Client: The target is halocyanin, an archaeal blue copper protein, or possibly one domain of it: MVTDGDQYYFDPIGLFVEPGTTATWVNVSGAHSTVAYAESNDQAETTRIPSDAEPWSSEVLSEADATFEHTLETTGTYDYFCGPHKSLGMIGRLVVGEPGGPATEGQPPDGELPDSQTIVDQGAVSYGDFAG

My starting nanobody is: QVQLQESGGGLVQAGGSLRLSCAVSGSSLSRLIVGWYRQAPGKQREFVASILTDGTTYYRDSVKGRFTISRDNAKNTVYLQMNSLKPEDTAVYYCNAADPSEYHGGRGPDYWGQGTQVTVSS

In silico complex, binder last:
């Protein structure tokens, strides 16, 4: 999770993992959170994680190297955002096992993400490569 | 063109209070996400607090309960009330603003003030 001048982003912006993987978000700079696009999360306007998946919502991490972990069991595509920077387009995507679920249709309301199959094919999509 | 002007910094004894102001011109404050950042000598600039267009607030953990960010849309001004100040709060405090309509994919212009020095003596 990165603040860099006039940019707020997750890097990699897209990441492939196997089911059962514990993903770790590390705060590099600035203050950020990670929040799944799930109805149970107040700021989420839509659901963009698999229907059987466990949602998550971290607190705002403001210290360098602070972490948040979430274990991903259900196969599919998971879209997430930073609470403080959601409307600035600070969003990311995980693909667990293979693409699937509501996130495979369209883009999130807060910006664009790499295609799910591209994430699977490449293993990770860096923010720099995606944003150009 | 959005412009930001901080005021209210100064020297204060530990345990004291200060209120910083960020006066916004060139846009309506109601459209902006506004934040306070600080930078101590030899350190990276760090987040302090922010207030979103809908009034949602976020705080760095070390200032929660001591600092309060607020906005007055009629005066086009954002405030940072700093209570129970400690020597480690000593820094130059910067106001930052961003207009969500100018952003695409986390990329867009930020607007920064010149900064105001806050010094907390023991």
């Amino acid at each position: 999770m990165v603040t860099d001048g006039d940019q707020y982003y997750f890097d990699p912006i897209g990441l492939f993992v196997e089911p059962g993987t514990t993903a770790t978000w590390v705060n590099v700079s600035g203050a950020h959170s990670t929040v799944a696009y799930a109805e149970s999360n107040d700021q989420a306007e839509t659901t963009r994680i698999p229907s059987d998946a466990e949602p998550w919502s971290s607190e705002v991490l403001s210290e360098a190297d602070a972490t948040f972990e979430h274990t991903l069991e259900t196969t599919g595509t998971y879209d997430y955002f930073c609470g403080p920077h959601k409307s600035l387009g600070m969003i990311g995507r995980l693909v667990v096992g293979e693409p699937g679920g509501p996130a495979t249709e369209g883009q999130p309301p807060d910006g664009e993400l790499p295609d799910s199959q591209t994430i699977v094919d490449q293993g990770a999509v860096s923010y720099g490569d995606f944003a150009g | 063109q959005v412009q930001l002007q901080e005021s209210g910094g100064g020297l204060v004894q530990a345990g004291g209070s200060l209120r910083l102001s960020c006066a916004v011109s060139g846009s309506s404050l109601s459209r902006l996400i506004v934040g306070w950042y600080r930078q101590a000598p030899g350190k990276q600039r760090e987040f302090v607090a922010s207030i979103l267009t809908d009034g949602t607030t976020y705080y760095r953990d070390s200032v929660k309960g001591r600092f309060t960010i607020s906005r007055d849309n009629a005066k086009n001004t954002v405030y940072l009330q700093m209570n129970s100040l400690k020597p480690e709060d000593t820094a130059v405090y910067y106001c930052n603003a961003a207009d969500p309509s100018e952003y695409h994919g986390g990329r867009g212009p930020d607007y920064w003030g010149q900064g105001t020095q806050v010094t907390v003596s023991s």

What is the site like?

Consultant: It combines loops, short helical stretches and a strand. Every structure and outcome here is computed, not measured. Numbering runs sequentially along each chain, without an antibody scheme.

Client: Tell me what Y58R does to affinity.

Consultant: Lowers it, by prediction. This CDR2 replacement trades an aromatic ring for a positive charge, but neither design has a reliable pose, so contacts cannot explain it.

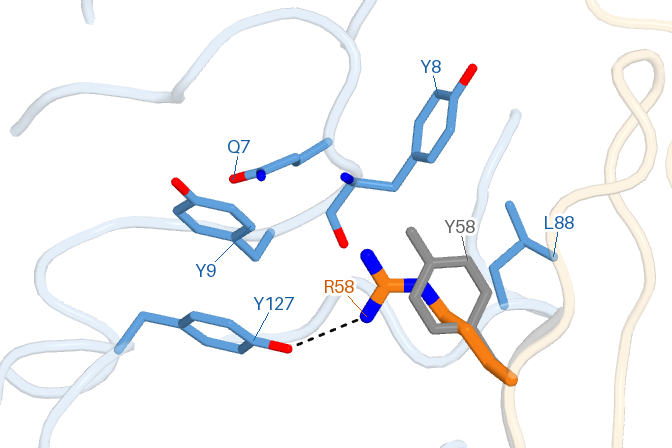
Y58R near target Tyr8, Leu88 and Tyr127, with the old side chain gray, the new orange and target residues blue. These views use one predicted model apiece and draw its polar contacts as dashes; the text goes by what most predictions agree on, which may be fewer bonds.

Client: What does G108D do to binding?

Consultant: It weakens predicted binding. CDR3 trades a flexible glycine for an acid, but the pose remains uncertain, and so does the cause.

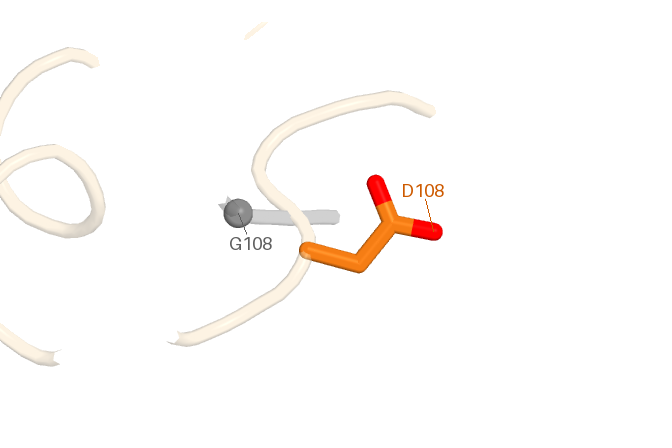
G108D, with no target residue close enough to draw.

Client: True or false: T56S costs some binding.

Consultant: False; predicted binding rises greatly, making this the current lead. A credible pose emerges, yet Ser56 in CDR2 makes no consistent target contact, so the benefit of losing a methyl group is unexplained.

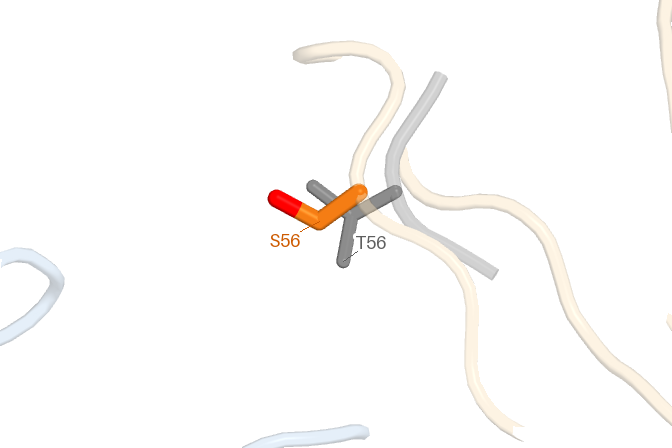
T56S, with no target residue close enough to draw.

Client: Does L52T/G108P tend to improve or spoil binding?

Consultant: It spoils predicted binding badly. In the current lead, Leu52 rests on target Pro84, and Gly108 forms a backbone hydrogen bond with target Asp6. The variant has no dependable pose. Proline's rigid backbone may be unsuitable, though either replacement could be responsible.

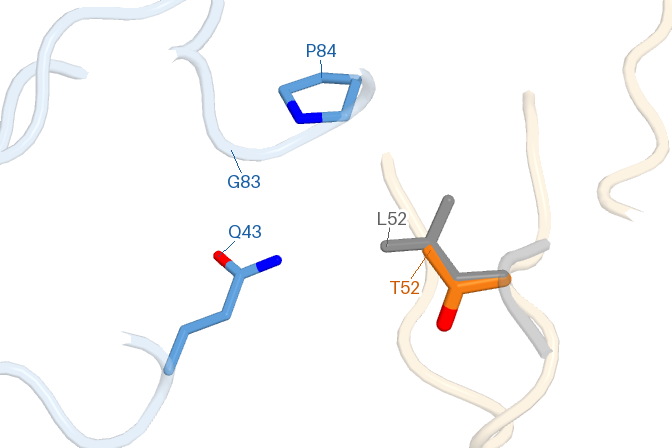
L52T near target Gln43, Gly83 and Pro84.

Client: Tell me how L52E/A98L affects affinity.

Consultant: Predicted affinity rises, and both are carried forward. Glu52 keeps the packing on target Pro84 and adds hydrogen bonds to Ser87 and the backbone of Lys86 and Ser87, where a carboxylate can plausibly accept from amide groups. In CDR3, Ala98 reaches only target Leu88, while the longer leucine also covers Tyr8. The credit cannot be divided.

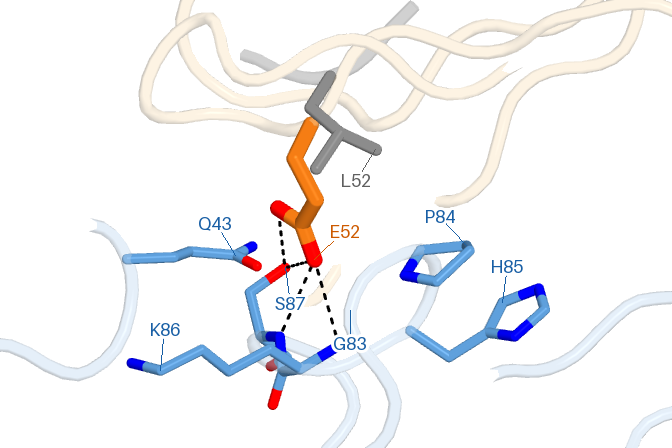
L52E beside target Pro84, Lys86 and Ser87.

Client: What does P100Y/Y103R do?

Consultant: It greatly weakens predicted binding. In CDR3, Pro100 lies against target Ser87 and Leu88, and Tyr103 against Tyr8 and Leu88. The variant cannot be placed reliably, perhaps because these rings shape the loop and cover that hydrophobic patch.

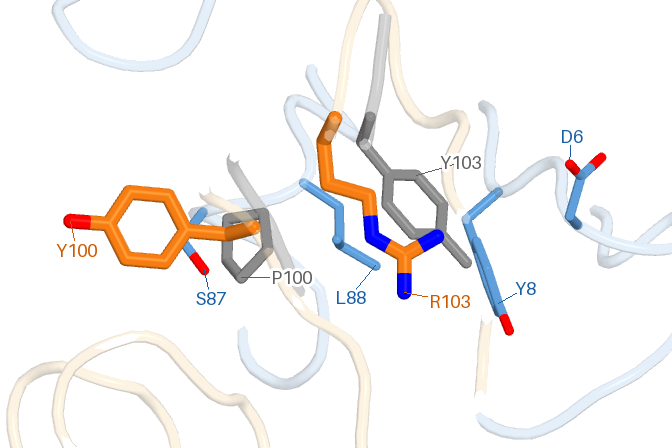
P100Y/Y103R near target Tyr8, Ser87 and Leu88.

Client: True or false: S50Y/R107T loses binding.

Consultant: True, with a large predicted loss. Ser50 in CDR2 only grazes target Pro84, whereas tyrosine packs on Pro84 and His85 and hydrogen-bonds to the latter. Thr107 in CDR3 keeps arginine's packing on target Gln7 and adds a hydrogen bond to Tyr127. These added contacts do not explain the decline.

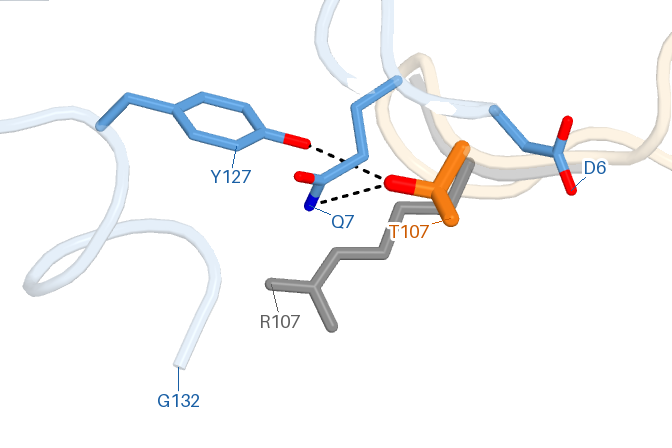
R107T near target Asp6, Gln7 and Tyr127.

Client: Is G105K/D110E likely to help or hurt?

Consultant: It helps predicted binding and becomes the current lead. Gly105 offers only a backbone hydrogen bond to target Tyr127. Lysine keeps that, forms a salt bridge with Glu112, hydrogen-bonds to the Phe130 backbone and packs on Phe130 and Ala131. Glu110, also in CDR3, retains aspartate's hydrogen bond to target Tyr8 and adds packing there, though it stays near the like-charged Asp6. Longer reach may help at either position.

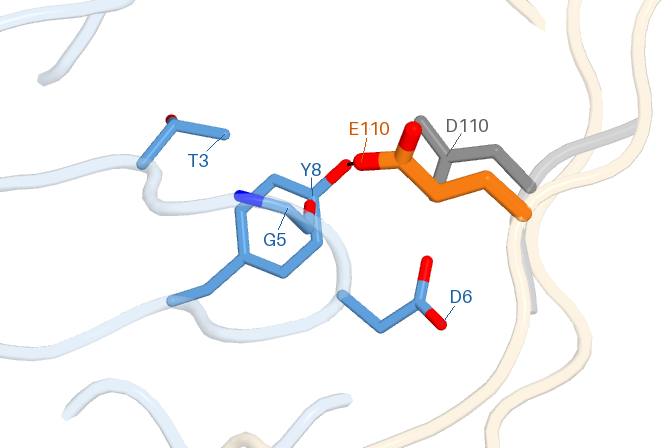
D110E near target Thr3, Asp6 and Tyr8.

Client: Tell me what Y58F/L98K does to affinity.

Consultant: Leaves it about unchanged in the prediction, so the current lead stays. Phe58 loses tyrosine's hydrogen bond to target Gln43 but still packs on Val60, Gly83 and Pro84, suggesting the ring matters more than the hydroxyl. Lys98 covers target Tyr8 and Leu88 as leucine does, presumably with its hydrocarbon stem.

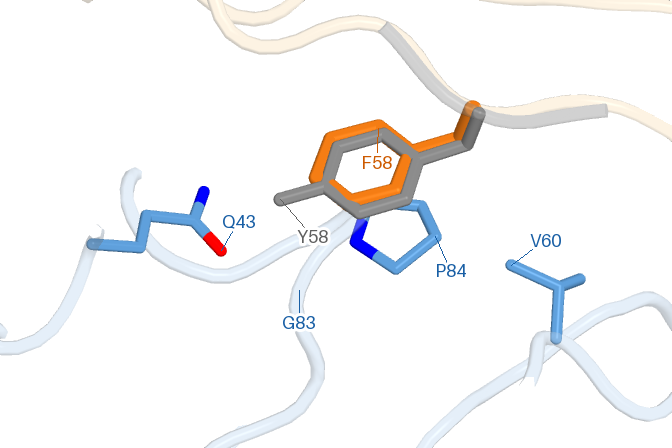
Y58F among target Gln43, Val60, Gly83 and Pro84.

Client: What happens with Y58L/R107G?

Consultant: Predicted binding weakens sharply. Leu58 packs on target Gln43, Gly83 and Pro84, but loses Val60 and the Gln43 hydrogen bond. In the current lead, Arg107 packs on target Gln7 and hydrogen-bonds to Tyr127 and the Gly132 backbone; glycine merely brushes Asp6 and Gln7. The binder's Glu52 also loses contacts, so the damage seems to spread.

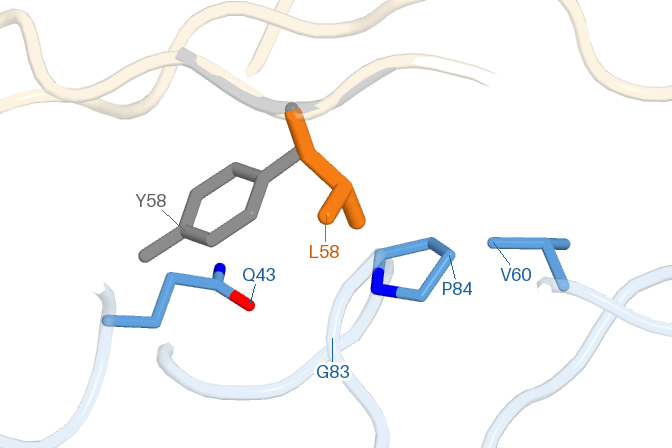
Y58L among target Gln43, Val60, Gly83 and Pro84.

Client: True or false: Y103W/R107M sacrifices binding.

Consultant: True, the modelled loss is large. Trp103 keeps tyrosine's packing on target Tyr8 and Leu88 and also reaches Asp6. Met107 still lies on target Gln7 but cannot supply arginine's hydrogen bonds. Their loss is a plausible cause, although tryptophan's bulk may contribute.

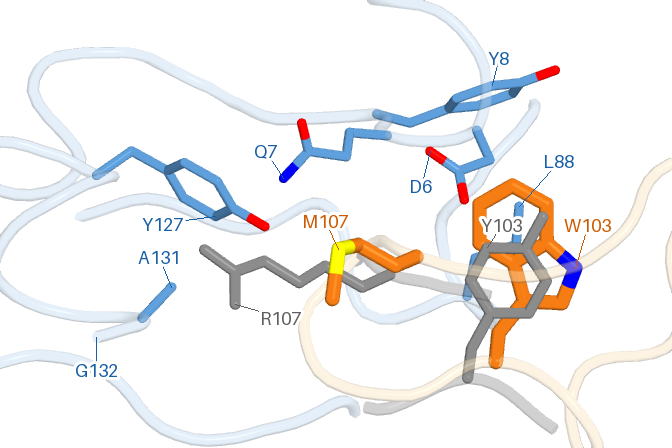
Y103W/R107M near target Gln7, Tyr8, Leu88 and Tyr127.

Client: Does P100E/G108I improve or spoil binding?

Consultant: It severely spoils predicted binding. With no trustworthy pose, neither Pro100's packing on target Ser87 and Leu88 nor Gly108's backbone bond to Asp6 has a clear counterpart. Proline and glycine have distinctive backbone preferences, so CDR3 may lose its shape.

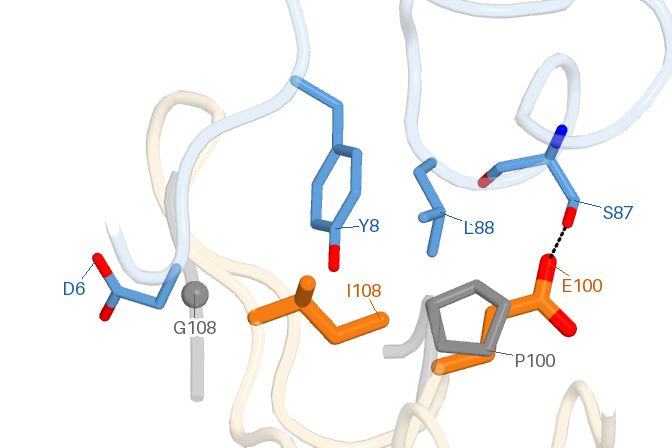
P100E/G108I near target Asp6, Ser87 and Leu88.

Client: Tell me how Y59F/L98S changes affinity.

Consultant: Lowers it, by prediction. Position 59 in CDR2 only skims target Val60 with either ring. Ser98 keeps target Leu88 but loses Tyr8, making its shorter reach the likelier cause.

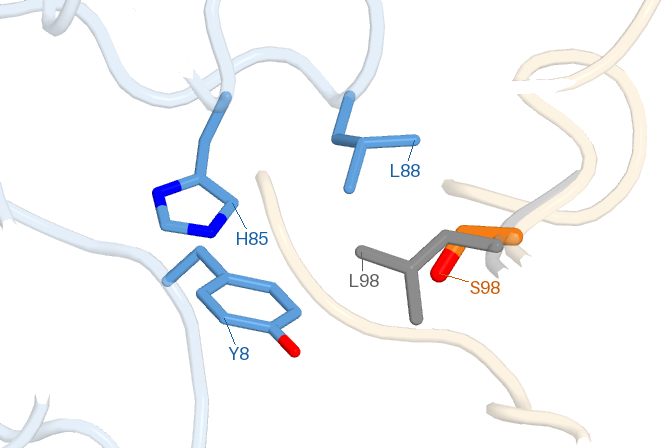
L98S near target Tyr8, His85 and Leu88.

Client: What does L98D/Y103N do to binding?

Consultant: It weakens predicted binding greatly. Both positions keep target Leu88 but stop packing on Tyr8, although Asp98 hydrogen-bonds to it. The binder's Lys105 also slips off target Ala131. Short polar side chains seem a poor cover for this patch.

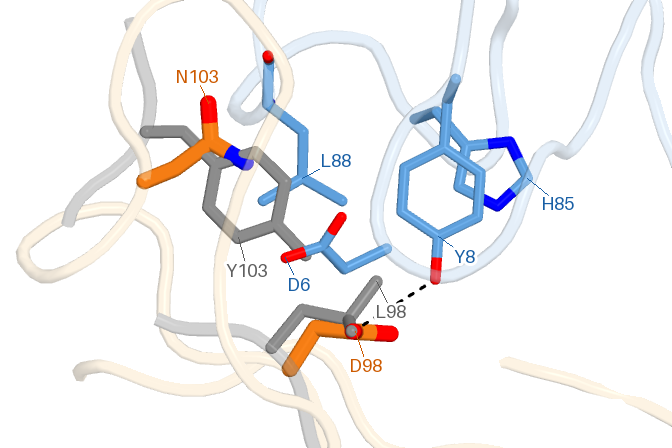
L98D/Y103N near target Tyr8 and Leu88.

Client: True or false: I33W/S50Y costs binding.

Consultant: True, and the predicted cost is large. Ile33 in CDR1 packs on target Leu88, and tryptophan adds His85. Tyr50 makes no lasting contact, where serine grazes target Pro84. Meanwhile, the binder's Glu52 loses target Pro84 and its Lys86 bond, and framework Phe47 loses Val60. The added bulk may displace these neighbors.

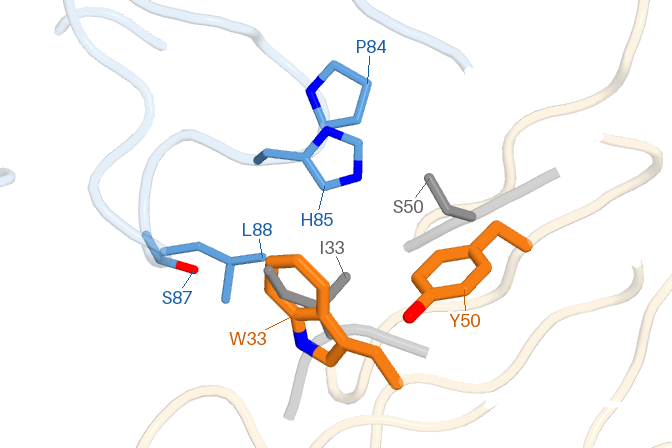
I33W/S50Y near target Pro84, His85 and Leu88.

Client: Will E52N/Y58H help or harm binding?

Consultant: It does great harm in the prediction. His58 preserves tyrosine's contacts, but Asn52 exchanges glutamate's hold on target Pro84, Lys86 and Ser87 for a hydrogen bond to the Gly83 backbone. That points toward the shorter, neutral asparagine, without clearing histidine.

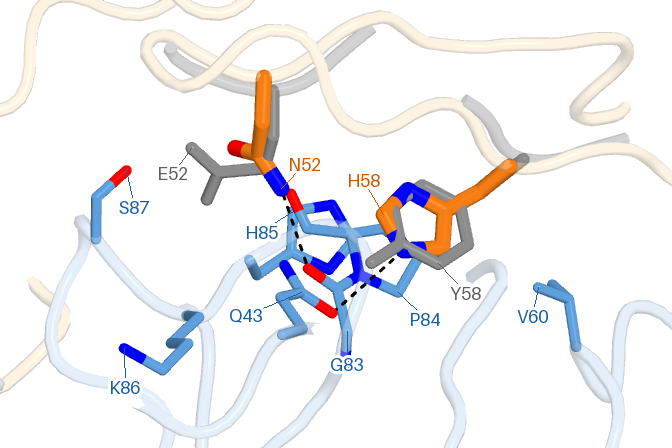
E52N/Y58H near target Gly83, Pro84, Lys86 and Ser87.

Client: Tell me what Y59R does to affinity.

Consultant: Leaves predicted affinity about the same, so the current lead stands. Arginine, like tyrosine, hardly meets target Val60, which may explain the tolerance. Framework Arg60 loses its hydrogen bond to target Ser62 at little apparent cost.

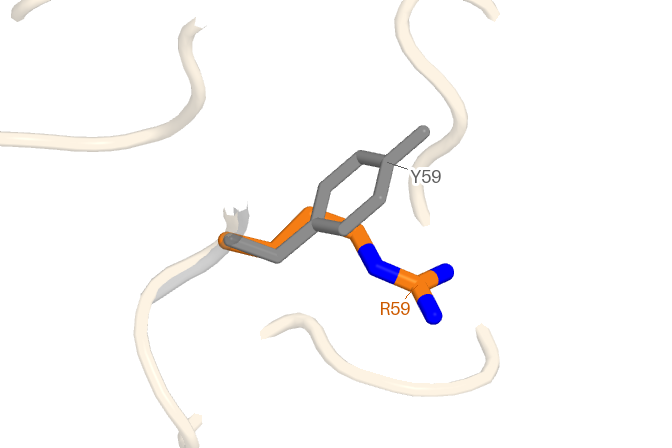
Y59R, with no target residue close enough to draw.

Client: What does Y58V do to binding?

Consultant: It weakens predicted binding. Valine keeps target Gly83 and Pro84 but loses Gln43 and Val60, apparently lacking a ring's reach. The binder's Glu52 also leaves target Pro84, and Arg60 loses its links to Ser62 and Glu63.

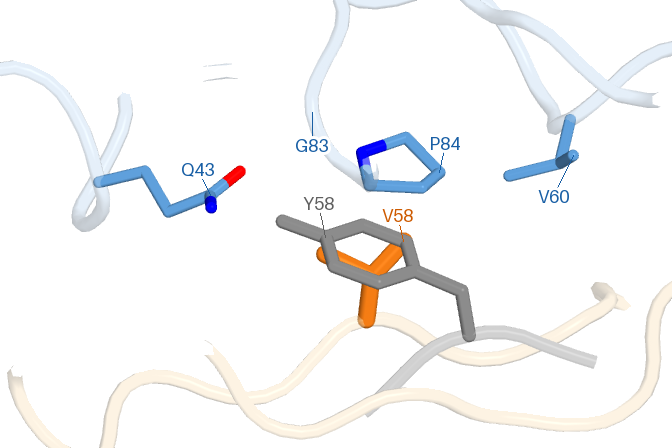
Y58V among target Gln43, Val60, Gly83 and Pro84.

Client: Which design is best overall?

Consultant: The one carrying L52E/T56S/A98L/G105K/D110E, with a confidently modelled interface and far better predicted binding than the start: QVQLQESGGGLVQAGGSLRLSCAVSGSSLSRLIVGWYRQAPGKQREFVASIETDGSTYYRDSVKGRFTISRDNAKNTVYLQMNSLKPEDTAVYYCNALDPSEYHKGRGPEYWGQGTQVTVSS

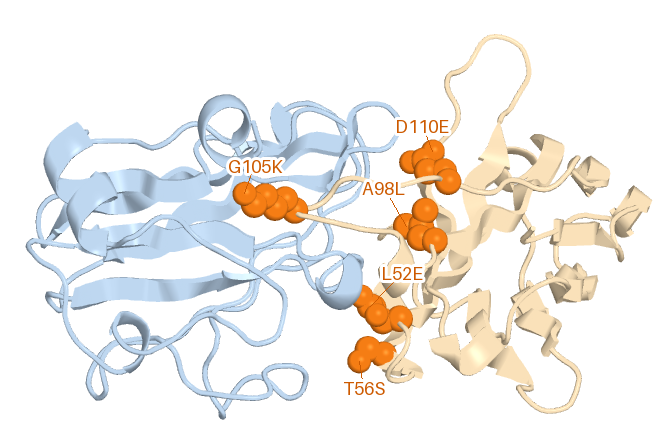
The final complex, target pale blue and binder pale orange, with side chains that differ from the start as orange spheres.

Client: What does this target want from a binder?

Consultant: The predictions favor covering target Tyr8 and Leu88 with Tyr103 and a side chain with a substantial hydrocarbon portion at 98, flanked by Ile33 and Pro100 on Leu88. Elsewhere in CDR3, they favor Lys105 reaching target Glu112, Arg107 hydrogen-bonding near the target's C-terminus, Glu110 against Tyr8, and glycine at 108, whose backbone pairs with Asp6.

In CDR2, they favor Glu52 against target Lys86 and Ser87, serine at 56, and tyrosine or phenylalanine at 58 spanning Val60 and Pro84. Position 59 looks tolerant.

They disfavor short polar residues at 98 and 103, bulk at 33 and 50, smaller aliphatic residues at 58, and replacing Pro100, Arg107 or Gly108. Most of this evidence comes from paired replacements, so individual preferences remain inferences.